# Mutating a minibinder against a DUF7716 domain-containing protein

The target is a DUF7716 domain-containing protein from Gammaproteobacteria.

Target sequence: MISRKQQVKIKCYIKLSDLLLAIKNRDFDQGSFFCLYSKGSMEPLESNSIYFLDEYPQEGAEGEDVFPSDVIKNDLELCYYGEQFIDVINNVISQINEPQVSAFVEALNYYMDNDDFLDIR

Starting binder sequence: MRLRVRITGRKGNVYSVRVTDLRTGYTRRYRKRKPSEEAVIERLFRDFEAFYFYYDPDEGVYYVEVDADELYLR

Here is the predicted structure of the unmutated complex.
């Protein structure tokens, strides 16, 4: 019997570098159906920092965002929507072969600050 | 096609935005750092290659018209 690698799942804390490697290696079954949460949503992402993965906020009766219960309970804030997160990762992969974790983190922070993909060349 | 754009939240100069394709109900969400809500809408208008938009004050949303048969939401 060959053990498959552990699956990264929502409603869990994860180190950013572990999440990025899982996505790069196609070991992440959620695709873009997750959001990244932390206590410091306005702070730069760091590869060794721990983030919480949970669902997208739901639409409330007046169009407002209703965050997942664990996000509210733990007083967490939205850092990234999964769709934008994955778009940035794919953009990095399109530019360089076998990107390192540091390249992904730099690109994610650049997008967070500039609303633009980082041109790595 | 026609998109509904709602600003769902703000923290500092970072806006949470929900964009819905009214033909399909497909929804994407964006977190955008801009100096104003107007700047967010202007950026989405440019990114969608839209040709018209208006604000509906009763619903509190923007409607954005784009030429594409299928929208690439970024």
């Amino acid at each position: 019997m060959i053990s498959r690698k552990q699956q990264v799942k929502i409603k869990c804390y994860i180190k950013l570098s572990d999440l990025l490697l899982a996505i790069k290696n196609r070991d992440f079954d959620q695709g873009s159906f997750f959001c990244l949460y932390s206590k410091g949503s306005m702070e730069p992402l760091e590869s060794n920092s721990i983030y919480f993965l949970d669902e997208y906020p739901q639409e409330g009766a007046e169009g407002e965002d209703v965050f997942p219960s664990d996000v509210i309970k733990n007083d967490l804030e939205l850092c990234y929507y999964g769709e934008q997160f994955i778009d940035v990762i794919n953009n990095v992969i399109s530019q360089i072969n076998e990107p390192q974790v540091s390249a992904f983190v730099e690109a994610l922070n650049y997008y967070m600050d500039n609303d633009d993909f980082l041109d790595i060349r | 096609m026609r998109l509904r754009v709602r600003i769902t939240g703000r923290k500092g100069n970072v806006y949470s935005v929900r964009v819905t394709d009214l033909r399909t109900g497909y929804t994407r969400r964006y977190r955008k750092r801009k100096p104003s809500e107007e700047a967010v809408i202007e950026r989405l208008f440019r990114d969608f290659e839209a040709f018209y938009f208006y604000y509906d004050p009763d619903e509190g949303v923007y409607y954005v018209e784009v030429d594409a048969d299928e929208l690439y939401l970024r």

All structures and binding changes described here are computed predictions, not laboratory measurements.

## The binder's third strand

The first candidate combines Y30H and K34N, which are predicted to lower binding. The binder's His30 rests against the target's Gln84 as Tyr30 did, but Asn34 gives up the salt bridge that Lys34 made with the target's Asp115. Losing that charge pair is a plausible cause, though neither mutation is tested alone. The starting design remains the running best.

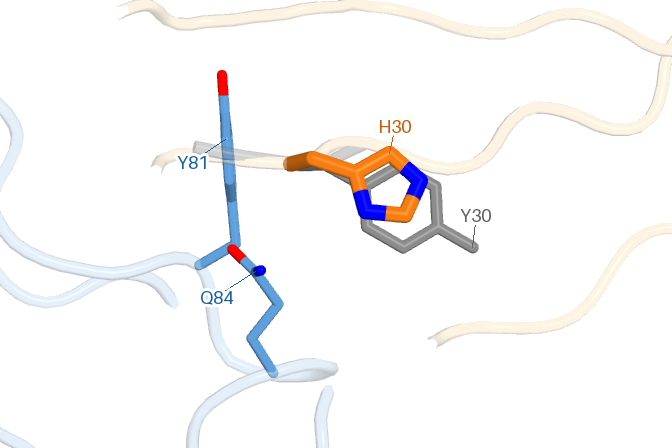
Y30H near the target's Tyr81 and Gln84, with the old side chain in gray, the new one in orange and target residues in blue. Here and below, any dashes link polar atoms that lie close in one sampled model; the discussion ignores those that don't recur across predictions.

Following R29Y and K32R, the complex shows improved predicted binding. The binder's Tyr29 keeps the old arginine's packing against the target's Tyr56 and Tyr81, adds packing and a backbone-directed hydrogen bond at Pro57, and bonds to Gln84 through its own backbone. Arg32 forms a salt bridge with the target's Asp115, where lysine only packed. Either could be responsible, and both are carried forward.

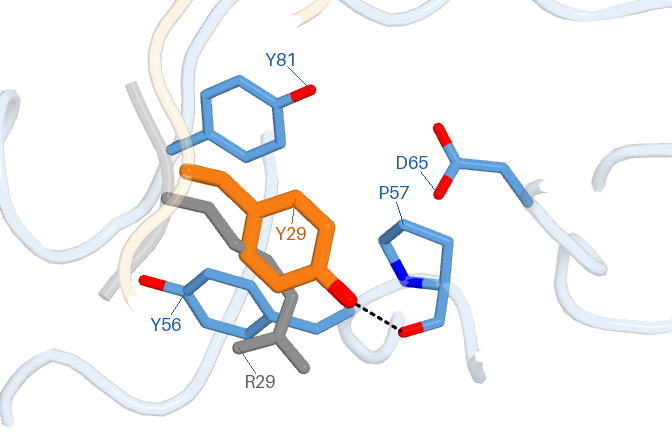
R29Y with the target's Tyr56, Pro57, Asp65 and Tyr81.

With Y29W and K34M, the target is expected to be bound less well than by the running best. The binder's Trp29 lies against the same target residues as tyrosine, but trades the hydrogen bonds with Pro57 and Gln84 for one to Asp65. Uncharged Met34 only grazes the target's Asp115, so the salt bridge is lost as well. Neither mutation is kept.

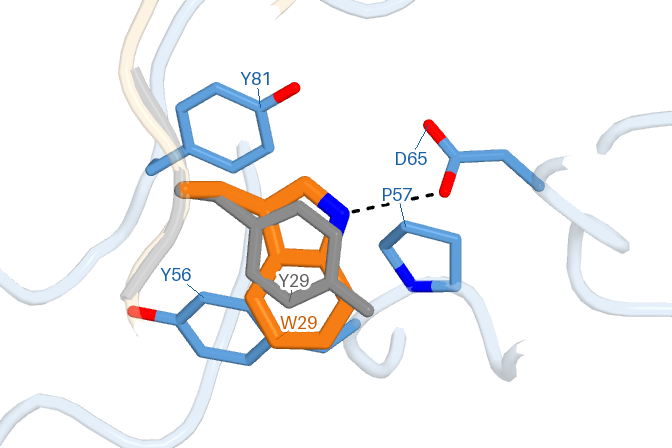
Y29W with the target's Tyr56, Pro57, Asp65 and Tyr81.

## Across the binder's sheet and at its C-terminus

Here T8S and Y30F weaken modelled binding. On the binder's first strand, Thr8 packs against the target's Asp65 and hydrogen-bonds to it, whereas Ser8 holds no lasting contact. Threonine's methyl group may help keep its hydroxyl in place. Phe30 settles more closely against the target's Gln84 than tyrosine did, but the pair is dropped.

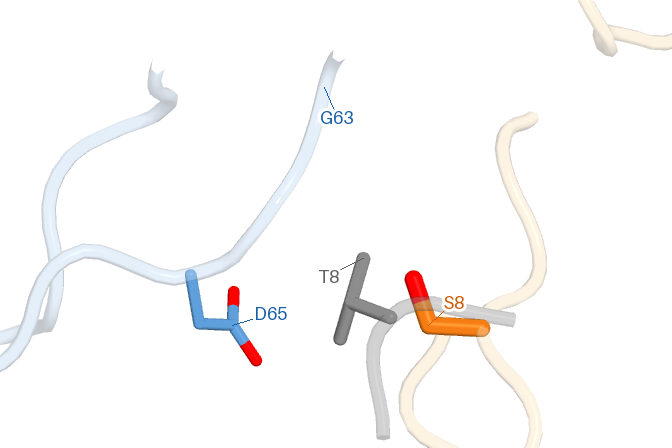
T8S with the target's Gly63 and Asp65.

Following R18F, the complex shows severely impaired predicted binding. From the binder's second strand, Arg18 forms salt bridges with the target's Glu59 and Asp65 and hydrogen bonds to the backbone of Gly63 and Glu64. Phenylalanine has neither the charge nor the hydrogen-bond donors for this acidic patch, and merely brushes Asp65 and Tyr81. This single mutation points to Arg18 as an anchor, and the arginine stays.

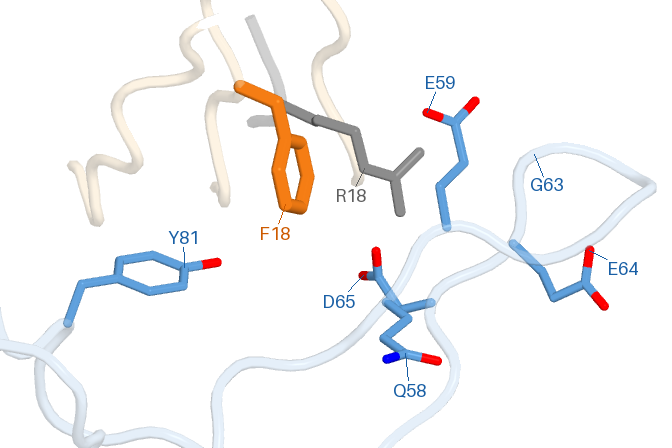
R18F with the target's Glu59, Gly63, Glu64, Asp65 and Tyr81.

After R28H and R74Q, the target is predicted to be bound about as well as by the running best. The binder's His28 replaces salt bridges to the target's Glu83 and Asp87 with a hydrogen bond to Glu83. At the binder's C-terminus, Gln74 exchanges a salt bridge to the target's Asp116 for hydrogen bonds with Asp116 and Tyr111 and packing against Phe117. The new contacts may offset the lost charges, and the running best is unchanged.

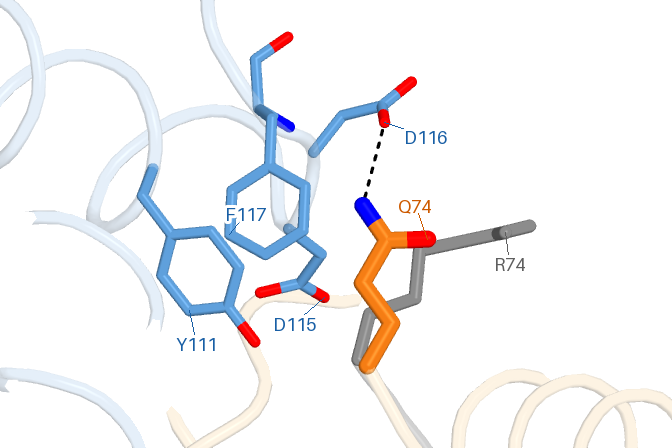
R74Q with the target's Tyr111, Asp115, Asp116 and Phe117.

Here R18D and Y30L sharply lower predicted binding. The binder's Asp18 loses the arginine's network and brings a negative charge close to the target's Glu59, while Leu30 packs against the target's Gln84. Given the result for R18F, position 18 is the likelier cause. Both mutations are discarded.

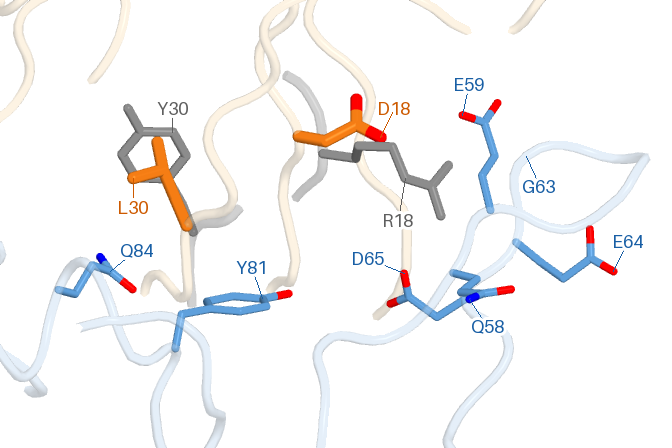
R18D and Y30L with target residues including Glu59, Asp65, Tyr81 and Gln84.

## Around the target's Asp65 and Glu77

Following S16R, the complex shows stronger computed binding. Ser16, beside Arg18 on the binder's second strand, hardly reaches the target's Asp65 and Tyr81. Arginine spans the gap, forming a salt bridge with Asp65 and packing against Phe67 and Leu78. Its long chain and charged tip appear well matched to a spot that is both hydrophobic and acidic. This candidate becomes the running best.

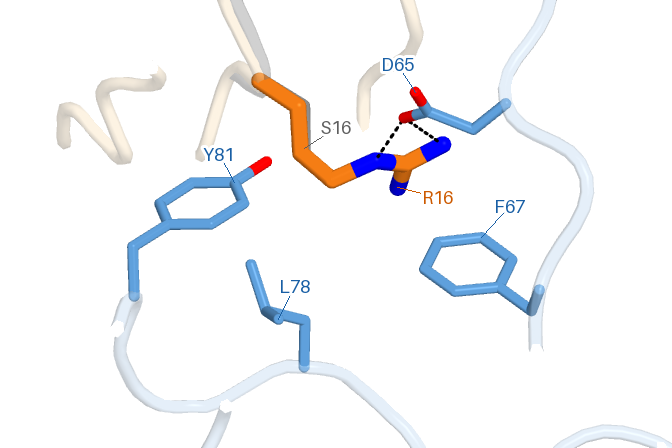
S16R with the target's Asp65, Phe67, Leu78 and Tyr81.

With K11R, the target is expected to be bound as well as by the running best. On the binder's first strand, lysine and arginine each pack against the target's Glu77 and form a salt bridge with it. Either positive side chain seems to serve, and Lys11 is retained.

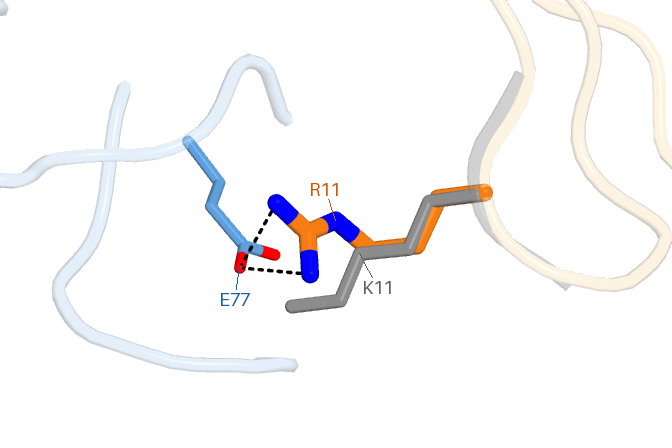
K11R with the target's Glu77.

Here R6T and R16M reduce predicted binding. The binder's Thr6 makes only glancing contact with the target's Gly63, against which Arg6 packed. Met16 lies against the target's Leu78 and Tyr81, but loses Phe67 and the salt bridge to Asp65. Hydrophobic packing alone may be a poor substitute for Arg16, although the pairing leaves that uncertain. The candidate is set aside.

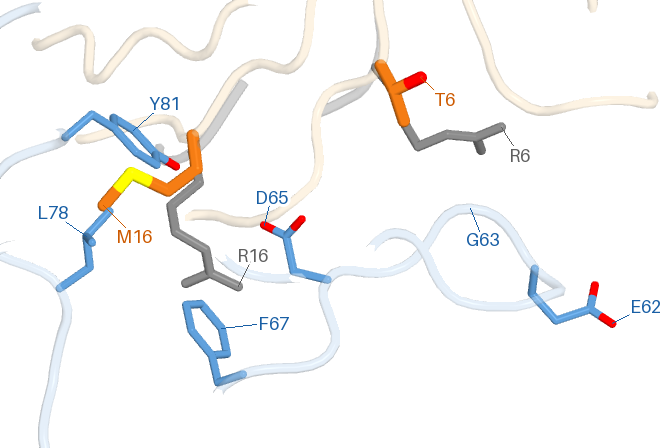
R16M and R6T with the target's Glu62, Gly63, Asp65, Phe67, Leu78 and Tyr81.

## A binder loop and the first and third strands

Following F48Y, the complex shows essentially unchanged predicted binding. Neither side chain at this binder loop position makes a persistent contact with the target, so the added hydroxyl has no evident partner there. Phe48 stays.

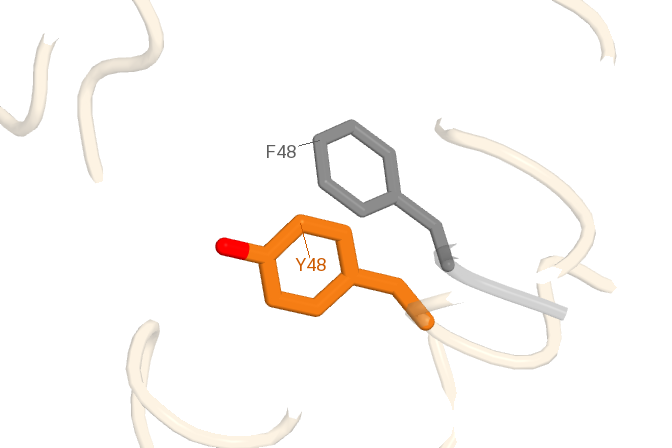
F48Y, with no target residue near enough to be drawn.

After T8M, the target is predicted to be bound more weakly than by the running best. The binder's Met8 packs against the target's Glu64 and Asp65 but cannot reproduce threonine's hydrogen bond to Asp65. Serine also lost that bond, which suggests that a well-positioned hydroxyl matters more here than extra bulk. Thr8 is kept.

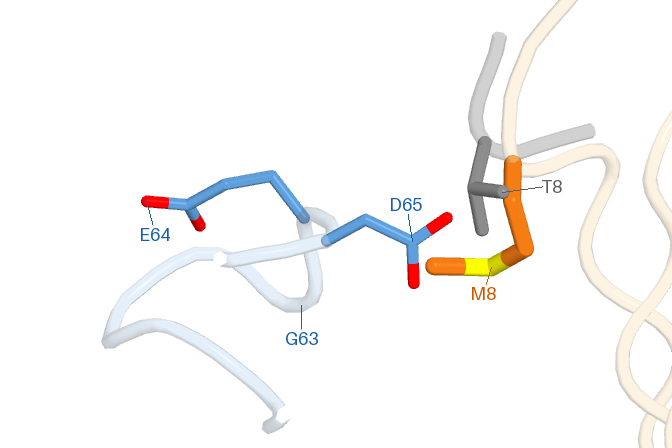
T8M with the target's Gly63, Glu64 and Asp65.

Here R28K keeps modelled binding steady. Both binder side chains pack against the target's Glu83, and the salt bridge simply moves from Asp87 to Glu83. Together with the histidine candidate, this suggests a tolerant position. The running best keeps Arg28.

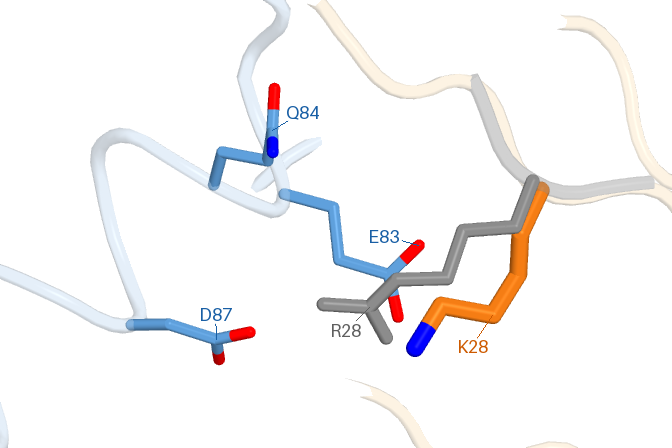
R28K with the target's Glu83, Gln84 and Asp87.

Following R6A, the complex shows about the same predicted binding. The binder's Ala6 no longer reaches the target's Gly63, so the arginine's packing there seems to contribute little. That makes R16M the stronger suspect in the earlier R6T and R16M candidate. With no gain, R6A is not adopted.

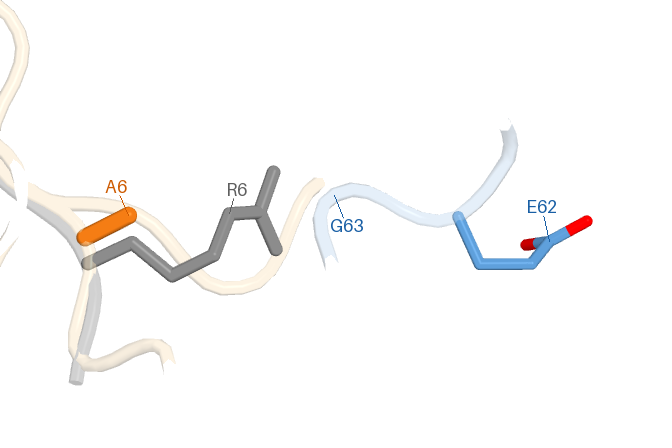
R6A with the target's Glu62 and Gly63.

## The third strand, from the target's Tyr56 to Asp115

With Y29R and R32N, the target is expected to be bound less well than by the running best. The binder's Arg29 still packs against the target's Tyr56 and Tyr81, but its backbone makes no hydrogen bond to Gln84. Asn32 touches the target's Asp115 without forming a salt bridge. This fits the earlier gain from Tyr29 and Arg32, again without separating them, and both remain.

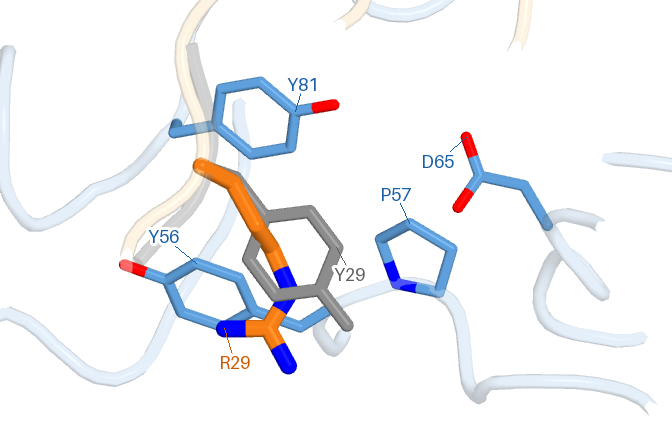
Y29R with the target's Tyr56, Pro57, Asp65 and Tyr81.

Here R31K leaves predicted binding level. The binder's Arg31 has a salt bridge to the target's Glu43, a hydrogen bond to the backbone of Leu78, and packing against Cys79 and Tyr81. Lys31 loses the bridge but keeps the rest, adding hydrogen bonds with Ser41, Cys79 and Gln84 and packing against Met112. Either long, positive side chain seems able to satisfy the target's backbone here, and Arg31 stays.

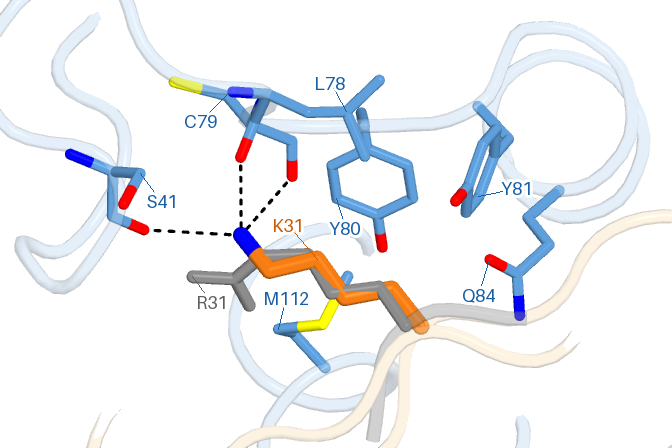
R31K with target residues including Ser41, Leu78, Cys79, Tyr81, Gln84 and Met112.

Following R33F and A50G, the complex shows improved predicted binding. The binder's Phe33 gives up salt bridges to the target's Glu43 and Asp113, instead packing against Asp113 and hydrogen-bonding to Asp115 through its own backbone. Binder loop position 50 has no stable target contact as alanine or glycine. The third strand may sit better, or glycine may help indirectly, but the contacts do not settle it. Both mutations enter the running best.

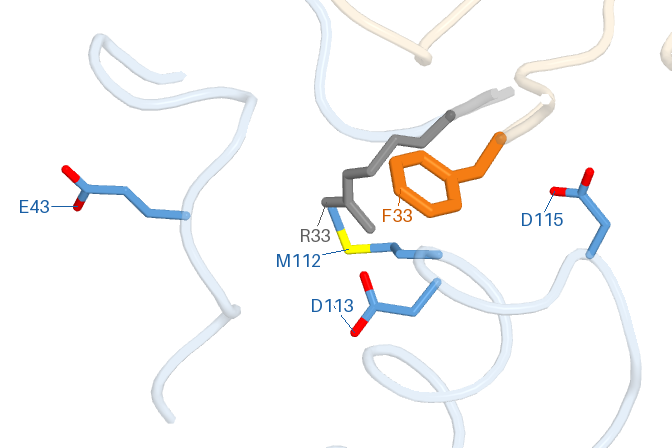
R33F with the target's Glu43, Met112, Asp113 and Asp115.

After R6S and K34M, the target is predicted to be bound far more weakly than by the running best. The binder's Ser6 loses contact with the target's Gly63, and Met34 packs against the target's Asp115 without the salt bridge. The binder also shifts on the target, and its Arg46 loses a salt bridge to the target's Asp116. Since R6A was tolerated, removing Lys34 is the more probable cause. The candidate is rejected.

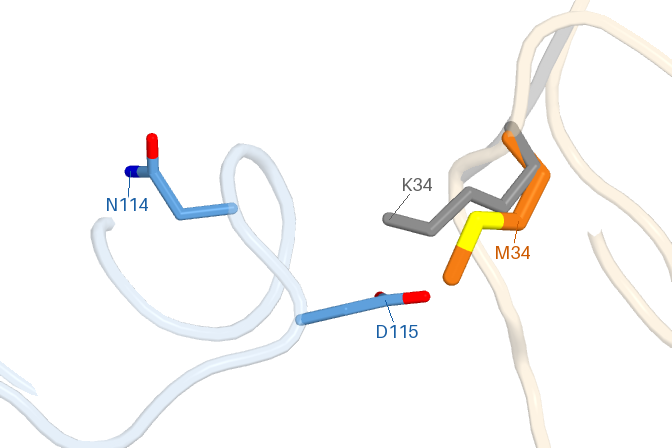
K34M with the target's Asn114 and Asp115.

## The complete interface

The best design overall carries S16R, R29Y, K32R, R33F and A50G. It is predicted to bind far better than the starting design, with a confidently modelled interface.

Final binder sequence: MRLRVRITGRKGNVYRVRVTDLRTGYTRYYRRFKPSEEAVIERLFRDFEGFYFYYDPDEGVYYVEVDADELYLR

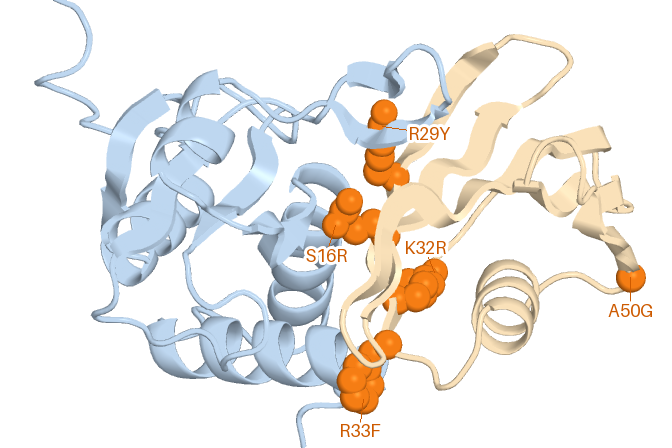
The whole final complex, with the target in pale blue, the binder in pale orange and side chains that differ from the start as orange spheres.

The predictions favor a binder sheet that places positive charge against specific acidic patches. Around the target's Glu59 and Asp65, the clearest support is for the binder's Arg18, Arg16 and Thr8, each tested by a single mutation. Near the target's Tyr56, Pro57 and Tyr81, they favor tyrosine at binder position 29. Around the target's Asp113 and Asp115, they favor the binder's Arg32, Phe33 and Lys34. Support for these third-strand choices comes only from paired mutations, as does that for Gly50.

Lysine and arginine fare alike at binder positions 11, 28 and 31, and positions 6 and 48 accept alanine and tyrosine respectively. The models argue against an aromatic or acidic residue at binder position 18, losing the hydrogen bond at position 8, and probably removing the positive charge at positions 16 or 34.